# NADH-quinone oxidoreductase subunit E: changes to a minibinder, worked one at a time

The target is NADH-quinone oxidoreductase subunit E from Parvularculaceae.

Target sequence: MTLASIIEPYVGKTGGLISALHAVQKEHGFLPEDTEAVAADVFNLTRAEVKGVISFYHDFKRAPQGETVVRVCAAEACQATGGRALVAALEKKFALKMGDTSASKDLTLEPVYCLGLCSCAPSAMVGDRLVARANADKIGAVVEKTKKERAS

Starting binder sequence: GSLDEIGEKVARIIRDFLAAGSKDYDKVRREMERVADKYRNKISEEEKKILILDVAINYKRTGDRVYLIAAMALMGMISEKDREFFKNFLGLN

Every structure and every effect on binding described here is a structure prediction model's reasonable guess; none of it has been measured in a laboratory.

## Asn58Glu with Arg65Glu

Q: Do Asn58Glu and Arg65Glu, made together on the starting design, strengthen how the binder is predicted to hold onto the target?

A: Yes, predicted binding gets stronger, and both changes are carried forward. Position 58 is in the binder's helix 3 and position 65 in its helix 4. Neither residue has a steady contact with the target, before or after. The one new contact is elsewhere: the binder's Asp54 side chain now hydrogen-bonds to the backbone of the target's Gly15. Whether the two new negative charges bring that about, the contacts do not say, and neither change can be credited alone.

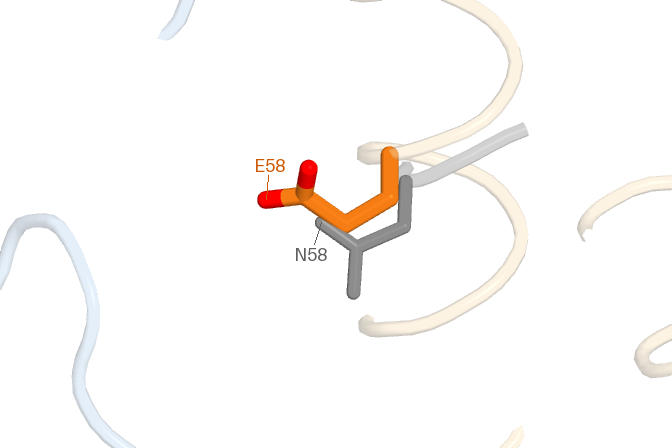
Close-up of Asn58Glu, with the old side chain in gray and the new one in orange; target residues are blue in these views, but none is close enough to be drawn here. Each close-up shows one of several predicted models, with close polar atoms joined by dashes; the text counts only contacts that most of the models share.

## Lys49Val with Leu53Tyr

Q: Is it correct to say that the variant with Lys49Val and Leu53Tyr is predicted to outperform the working design in binding the target?

A: Incorrect; it is predicted to do far worse, so the working design stays as it was. Both positions are in helix 3. Lys49 lies against the target's Phe56 and Tyr57, and its backbone hydrogen-bonds to Tyr57. Leu53 sits among Ile18, Val53 and Tyr57 of the target. With both replaced, the model finds no placement it trusts, so no new contacts can be read. One inference is that tyrosine, larger and more polar than leucine, suits this greasy spot poorly, but the pair cannot be separated.

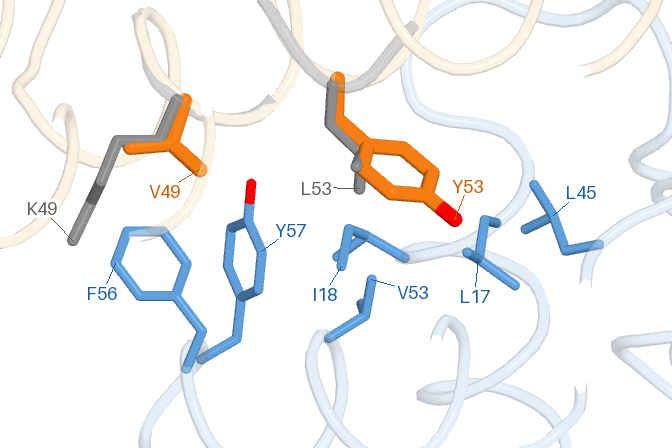
Close-up of Leu53Tyr and Lys49Val, laid onto the earlier design's pose, with the target's Leu17, Ile18, Leu45, Val53, Phe56 and Tyr57.

## Gly7Ala

Q: I'm curious whether Gly7Ala is expected to leave the target bound more firmly than the working design does. What would you say?

A: More firmly, according to the prediction, and the change is kept. Residue 7 is in the binder's helix 1. As glycine it has no steady contact with the target; as alanine it just grazes the target's Thr14. The added methyl group is small, so a little extra contact surface may be part of the gain, though so light a touch is thin evidence.

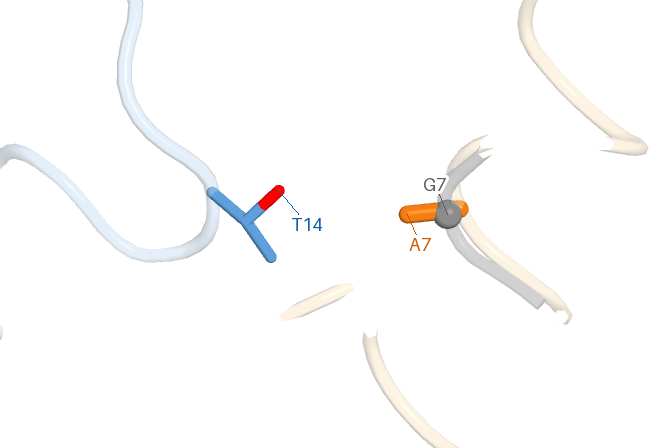
Close-up of Gly7Ala beside the target's Thr14.

## Leu53Ile with Phe89Ile

Q: Report the expected binding outcome of Leu53Ile and Phe89Ile, made together, relative to the working design.

A: Likely impaired, and by a large margin; neither change is kept. Leu53, in helix 3, packs against the target's Ile18, Val53 and Tyr57. Phe89, in helix 5, rests on the target's Glu49 and Val53. The modelled complex loses its reliable arrangement once both are isoleucine. Both replacements are still greasy, so nonpolar character alone does not seem to be enough here. Which of the two does the harm stays open.

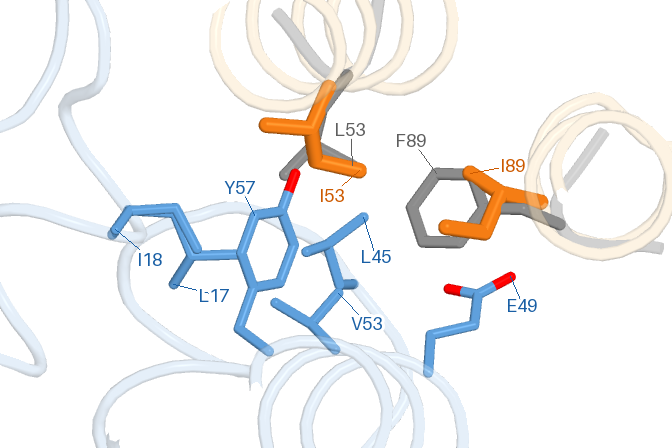
Close-up of Leu53Ile and Phe89Ile, with the target's Leu17, Ile18, Leu45, Glu49, Val53 and Tyr57.

## Lys60Met with Asp82Val

Q: True or false: Lys60Met and Asp82Val together would boost the binder's predicted affinity for the target.

A: False; predicted affinity drops sharply, and the working design is unchanged. Lys60, in helix 3, packs on the target's Leu45 and Glu49 and forms a salt bridge with Glu49. Asp82, in helix 5, lies against the target's Phe56. The model gives no dependable pose for the variant. Methionine has no charge with which to answer Glu49, which may explain part of the loss, but Asp82Val came along with it and could share the blame.

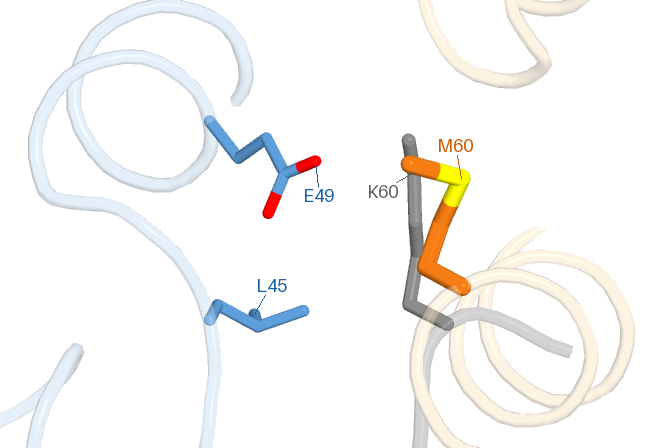
Close-up of Lys60Met, with the target's Leu45 and Glu49.

## Phe85Arg with Phe89Met

Q: Do Phe85Arg and Phe89Met strengthen the binder's predicted hold on the target?

A: No, predicted binding becomes far weaker, and both changes are dropped. The two phenylalanines are in helix 5. Phe85 packs against the target's Gly52, Val53 and Phe56, while Phe89 covers Glu49 and Val53. With arginine and methionine in their places, the model cannot settle how the partners fit together. Putting a positive charge where an aromatic ring met mostly nonpolar residues is a plausible cause, though the methionine may contribute.

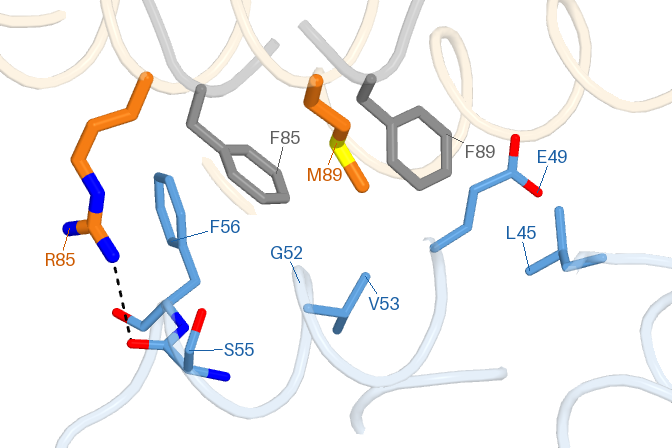
Close-up of Phe85Arg and Phe89Met, with the target's Leu45, Glu49, Gly52, Val53, Ser55 and Phe56.

## Arg61Trp with Asp82Phe

Q: Is it correct to say that the Arg61Trp and Asp82Phe variant should outperform the working design in predicted binding?

A: Incorrect; it is predicted to underperform, and the working design stands. Arg61, in helix 3, only brushes the target's Asn44. Tryptophan in its place gives up that touch and packs on the target's Val11 instead. In helix 5, residue 82 lies against the target's Phe56 both as aspartate and as phenylalanine. The listed contacts look no poorer than before, so they do not explain the decline, and the two changes cannot be told apart.

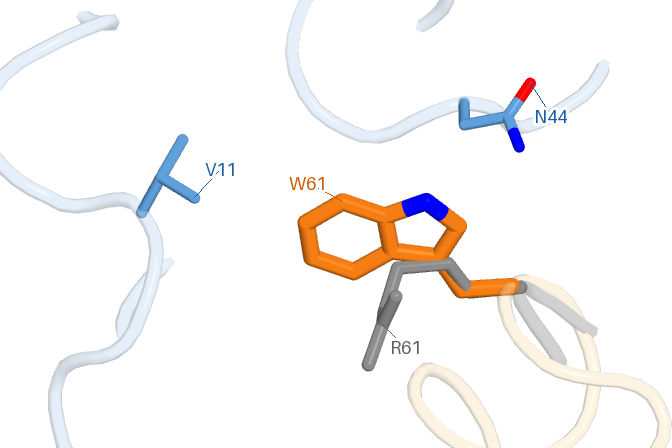
Close-up of Arg61Trp, with the target's Val11 and Asn44.

## Phe85Ile with Phe89Thr

Q: I would appreciate your insight: are Phe85Ile and Phe89Thr expected to leave the target bound more firmly than the working design does?

A: Much less firmly, by the prediction, so neither is adopted. These are the same two helix 5 positions, facing the target's Gly52, Val53 and Phe56 (from Phe85) and its Glu49 and Val53 (from Phe89). Again the model has no pose it can stand behind. Both new side chains are smaller than phenylalanine and lack its ring, so they probably fill less of the space. How the loss divides between them is unknown.

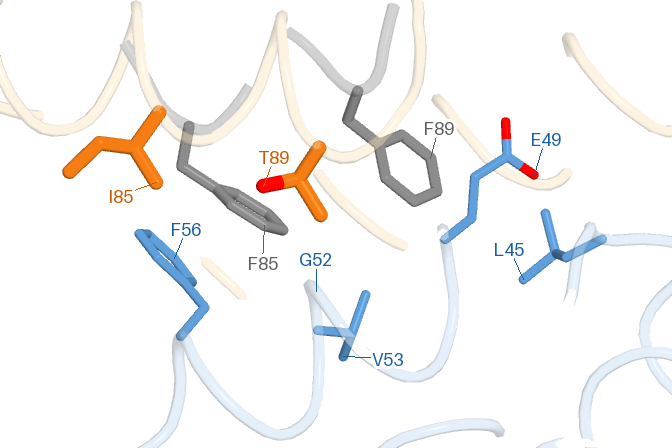
Close-up of Phe89Thr and Phe85Ile, with the target's Leu45, Glu49, Gly52, Val53 and Phe56.

## Leu3Thr

Q: Report the expected binding outcome of Leu3Thr relative to the working design.

A: Likely impaired, so leucine stays. Residue 3 is in helix 1, where Leu3 packs on the target's Thr14. Threonine at this position keeps no steady contact with the target. It is smaller and more polar than leucine, which probably accounts for the lost packing. As the only change made, it ties the predicted loss directly to position 3.

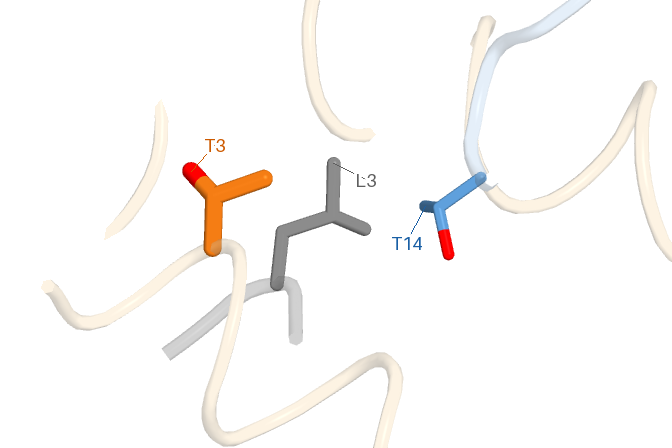
Close-up of Leu3Thr beside the target's Thr14.

## Asp4Asn with Phe86Glu

Q: True or false: Asp4Asn and Phe86Glu would raise the binder's predicted affinity for the target.

A: False; predicted affinity falls a long way, and both changes are set aside. Asp4, in helix 1, has only a faint contact with the target's Thr14. Phe86, in helix 5, packs on the target's Phe56. No trustworthy arrangement comes out of the model for this variant. Phe86Glu looks the likelier culprit, since it swaps an aromatic ring for a negative charge beside another ring, but the pairing leaves that unproven.

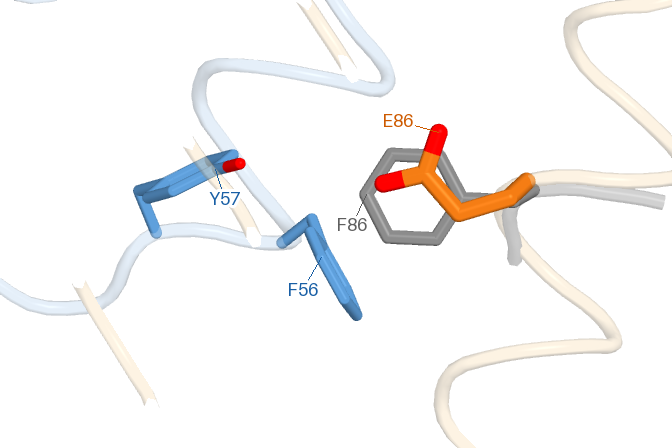
Close-up of Phe86Glu, with the target's Phe56 and Tyr57.

## Asp54Ser

Q: Does Asp54Ser strengthen how the binder is predicted to hold the target?

A: No, predicted binding is far weaker, and aspartate is retained. Asp54, in helix 3, packs on the target's Thr14, and its side chain hydrogen-bonds to the backbone of Gly15. Serine keeps the hydrogen bond but loses the packing, and the binder's Leu3 loses its own packing on Thr14 as well. Serine is smaller and uncharged, so it may simply cover too little here. The surviving hydrogen bond is evidently not enough by itself.

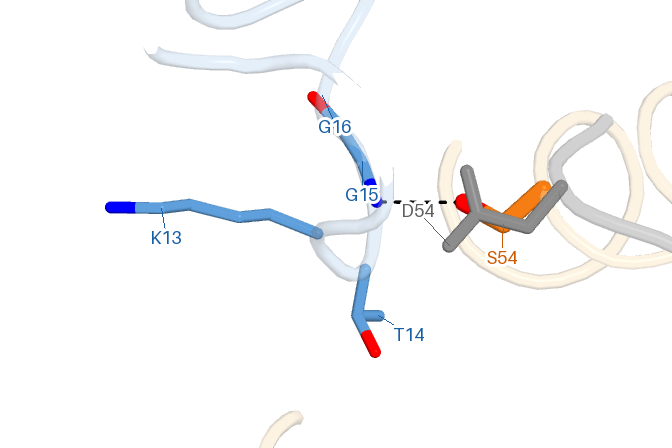
Close-up of Asp54Ser, with the target's Lys13, Thr14, Gly15 and Gly16.

## Lys60Asp

Q: Is it correct to say that the Lys60Asp variant is predicted to outperform the working design?

A: Incorrect; it is predicted to do far worse, and Lys60 remains. In helix 3, Lys60 packs on the target's Leu45 and Glu49 and pairs its positive charge with the negative one on Glu49. Aspartate loses all of this and places a second negative charge near Glu49. Attraction turned into repulsion is the natural inference, and here no other change clouds it.

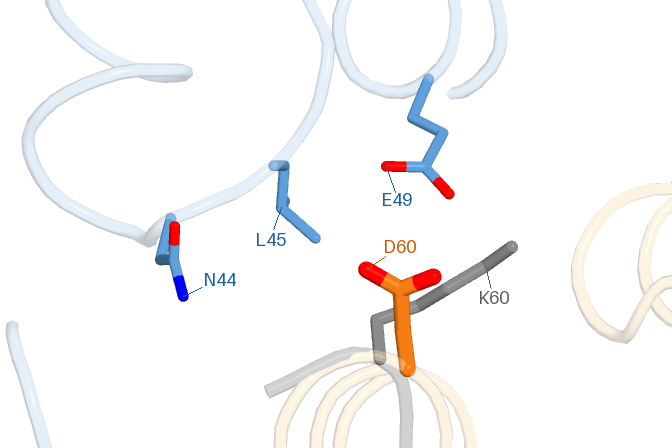
Close-up of Lys60Asp, with the target's Asn44, Leu45 and Glu49.

## Glu46Ile with Arg61Asn

Q: I'm curious whether Glu46Ile and Arg61Asn together are expected to leave the target bound more firmly than the working design does. Do they?

A: Yes, more firmly by the prediction, and both are carried forward. Both sit in helix 3. Glu46 packs on the target's Tyr57 but lies close to Asp59, another negative charge; isoleucine keeps the packing without that clash of charges. Arg61 merely skims the target's Asn44, whereas asparagine packs on Asn44, hydrogen-bonds to it, and hydrogen-bonds to the backbone of Phe43. Lys60 loses its packing on Glu49 but keeps the salt bridge. Either change could plausibly help, and the pair does not show which matters more.

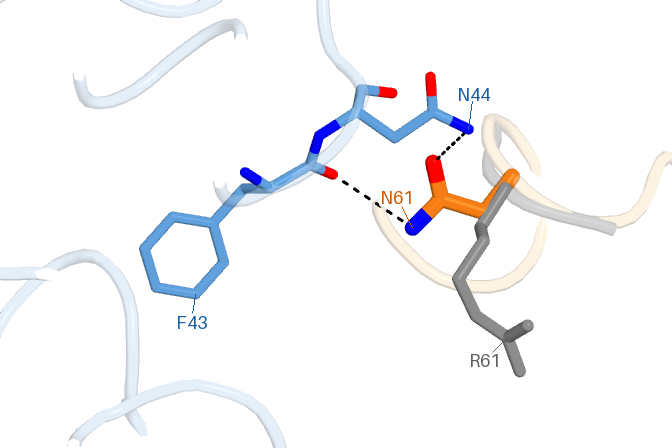
Close-up of Arg61Asn, with the target's Phe43 and Asn44.

## Phe85Gln

Q: Report the expected binding outcome of Phe85Gln relative to the working design.

A: Likely impaired, and severely, so phenylalanine stays. In helix 5, Phe85 packs against the target's Gly52, Val53 and Phe56. With glutamine there, the model offers no pose worth reading for contacts. Glutamine is polar and has no aromatic ring, a poor match for Val53 and Phe56. This time position 85 changes alone, so the predicted loss belongs to it.

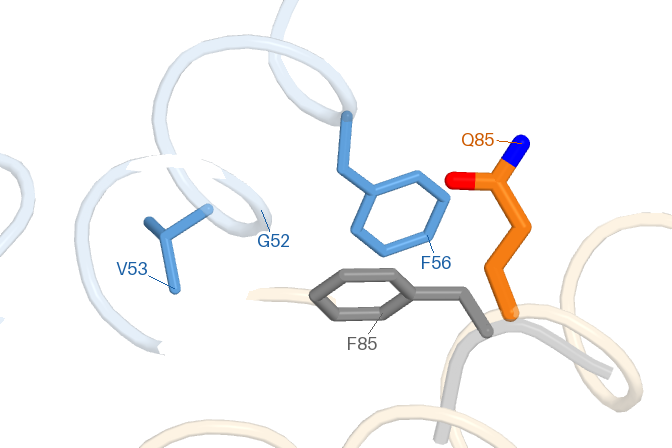
Close-up of Phe85Gln, with the target's Gly52, Val53 and Phe56.

## Asn61Asp

Q: True or false: Asn61Asp would boost the binder's predicted affinity for the target.

A: False; predicted affinity goes down, and asparagine is kept. In helix 3, Asn61 packs on the target's Asn44 and hydrogen-bonds both to Asn44 and to the backbone of Phe43. Aspartate holds on to the hydrogen bond with Asn44 but loses the other two contacts. The side chains are almost the same size, so the added negative charge is the likely reason.

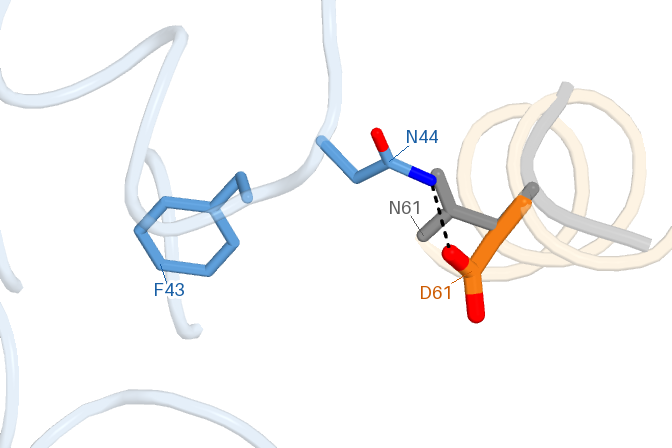
Close-up of Asn61Asp, with the target's Phe43 and Asn44.

## Lys49Arg with Phe85Tyr

Q: Do Lys49Arg and Phe85Tyr strengthen the binder's predicted grip on the target?

A: No, predicted binding is far weaker, and neither change is taken up. In helix 3, Arg49 repeats the contacts of Lys49: packing on the target's Phe56 and Tyr57, and a hydrogen bond from its backbone to Tyr57. In helix 5, Tyr85 still packs on Gly52 and Phe56, but trades its packing on Val53 for a hydrogen bond to that residue's backbone. Elsewhere, the binder's Lys60 gains packing on Glu49 and its Ile46 loses Tyr57. These modest shifts do not account for so large a predicted drop.

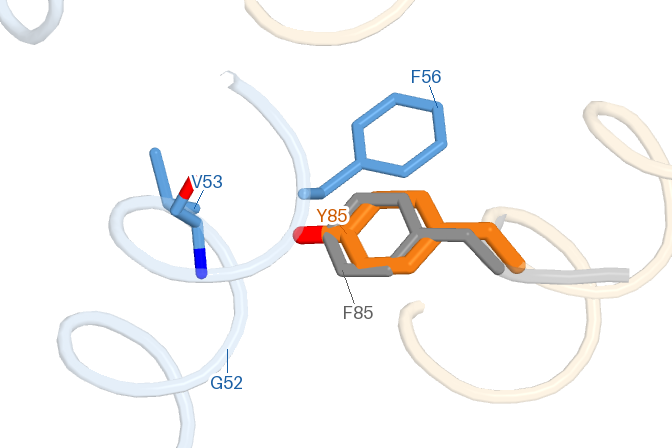
Close-up of Phe85Tyr, with the target's Gly52, Val53 and Phe56.

## Leu53Ile with Ile57Val

Q: Is it correct to say that the variant with Leu53Ile and Ile57Val is predicted to outperform the working design?

A: Incorrect; it is predicted to fall far short, and the working design is untouched. Both positions are in helix 3. Ile53 keeps the target's Val53 and Tyr57 but loses Ile18. Val57 keeps Leu45 but loses Leu17, which Ile57 also covers. Nearby, the binder's Ile46 loses its packing on Tyr57, and Asp54 its packing on Thr14. Valine is smaller than isoleucine, which fits the lost contact at 57, but the overall drop belongs to the pair.

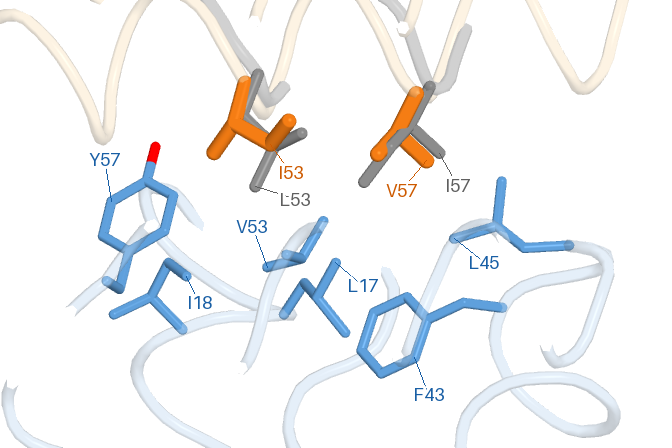
Close-up of Leu53Ile and Ile57Val, with the target's Leu17, Ile18, Phe43, Leu45, Val53 and Tyr57.

## Asp4Gln with Ile57Glu

Q: Would Asp4Gln and Ile57Glu be expected to leave the target bound more firmly than the working design does? I'd welcome your view.

A: Much less firmly, the prediction says, so both are left out. Gln4, in helix 1, loses the slight touch Asp4 has with the target's Thr14, though the binder's Ala11 now packs there. In helix 3, Glu57 still reaches Leu17 but no longer Leu45. A charged side chain between two leucines is a likely source of trouble, with the caveat that position 4 changes too.

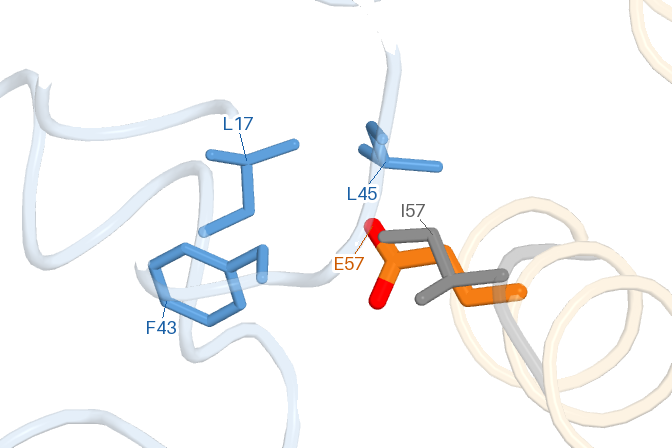
Close-up of Ile57Glu, with the target's Leu17, Phe43 and Leu45.

## The best design

The best design overall is the working design as it now stands, with Gly7Ala, Glu46Ile, Asn58Glu, Arg61Asn and Arg65Glu. It is predicted to bind far better than the starting design.

Final binder sequence: GSLDEIAEKVARIIRDFLAAGSKDYDKVRREMERVADKYRNKISEIEKKILILDVAIEYKNTGDEVYLIAAMALMGMISEKDREFFKNFLGLN

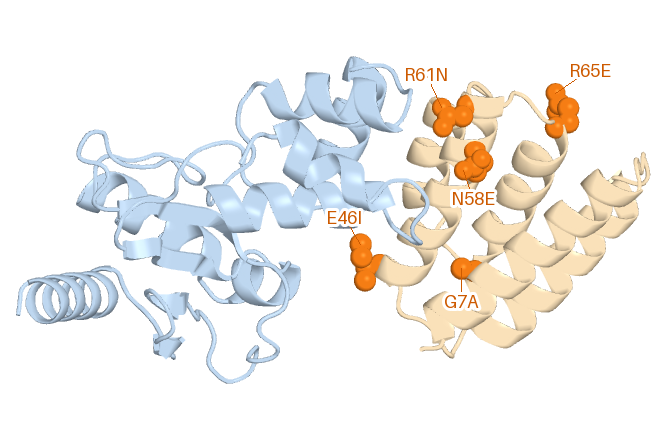
The whole final complex, with the target in pale blue, the binder in pale orange, and the side chains that differ from the start as orange spheres.

## What this target wants from a binder

The predictions favor a greasy core with well-placed polar contacts around it. In helix 5, keep phenylalanine at 85, against the target's Gly52, Val53 and Phe56: arginine, isoleucine, glutamine and even tyrosine all come out far worse, glutamine on its own. Phenylalanine also looks favored at 86 and 89, though neither was changed alone.

In helix 3, leucine at 53 and isoleucine at 57 suit the nonpolar patch around Ile18, Val53, Leu17 and Leu45. Even close greasy substitutes fared badly there, always in company with another change. Isoleucine at 46 appears to suit Tyr57, without a negative charge near Asp59.

The polar positions are just as particular. Position 60 wants a positive charge for Glu49, and a negative one should be avoided. Position 54 wants aspartate, near Thr14 and Gly15. Position 61 favors neutral asparagine, beside Phe43 and Asn44, over aspartate. In helix 1, leucine at 3 helps cover Thr14, and alanine at 7 is preferred to glycine.

Some questions stay open: lysine at 49 and aspartate at 82 were changed only alongside other residues, and the gain from glutamates at 58 and 65 has no clear explanation in the contacts.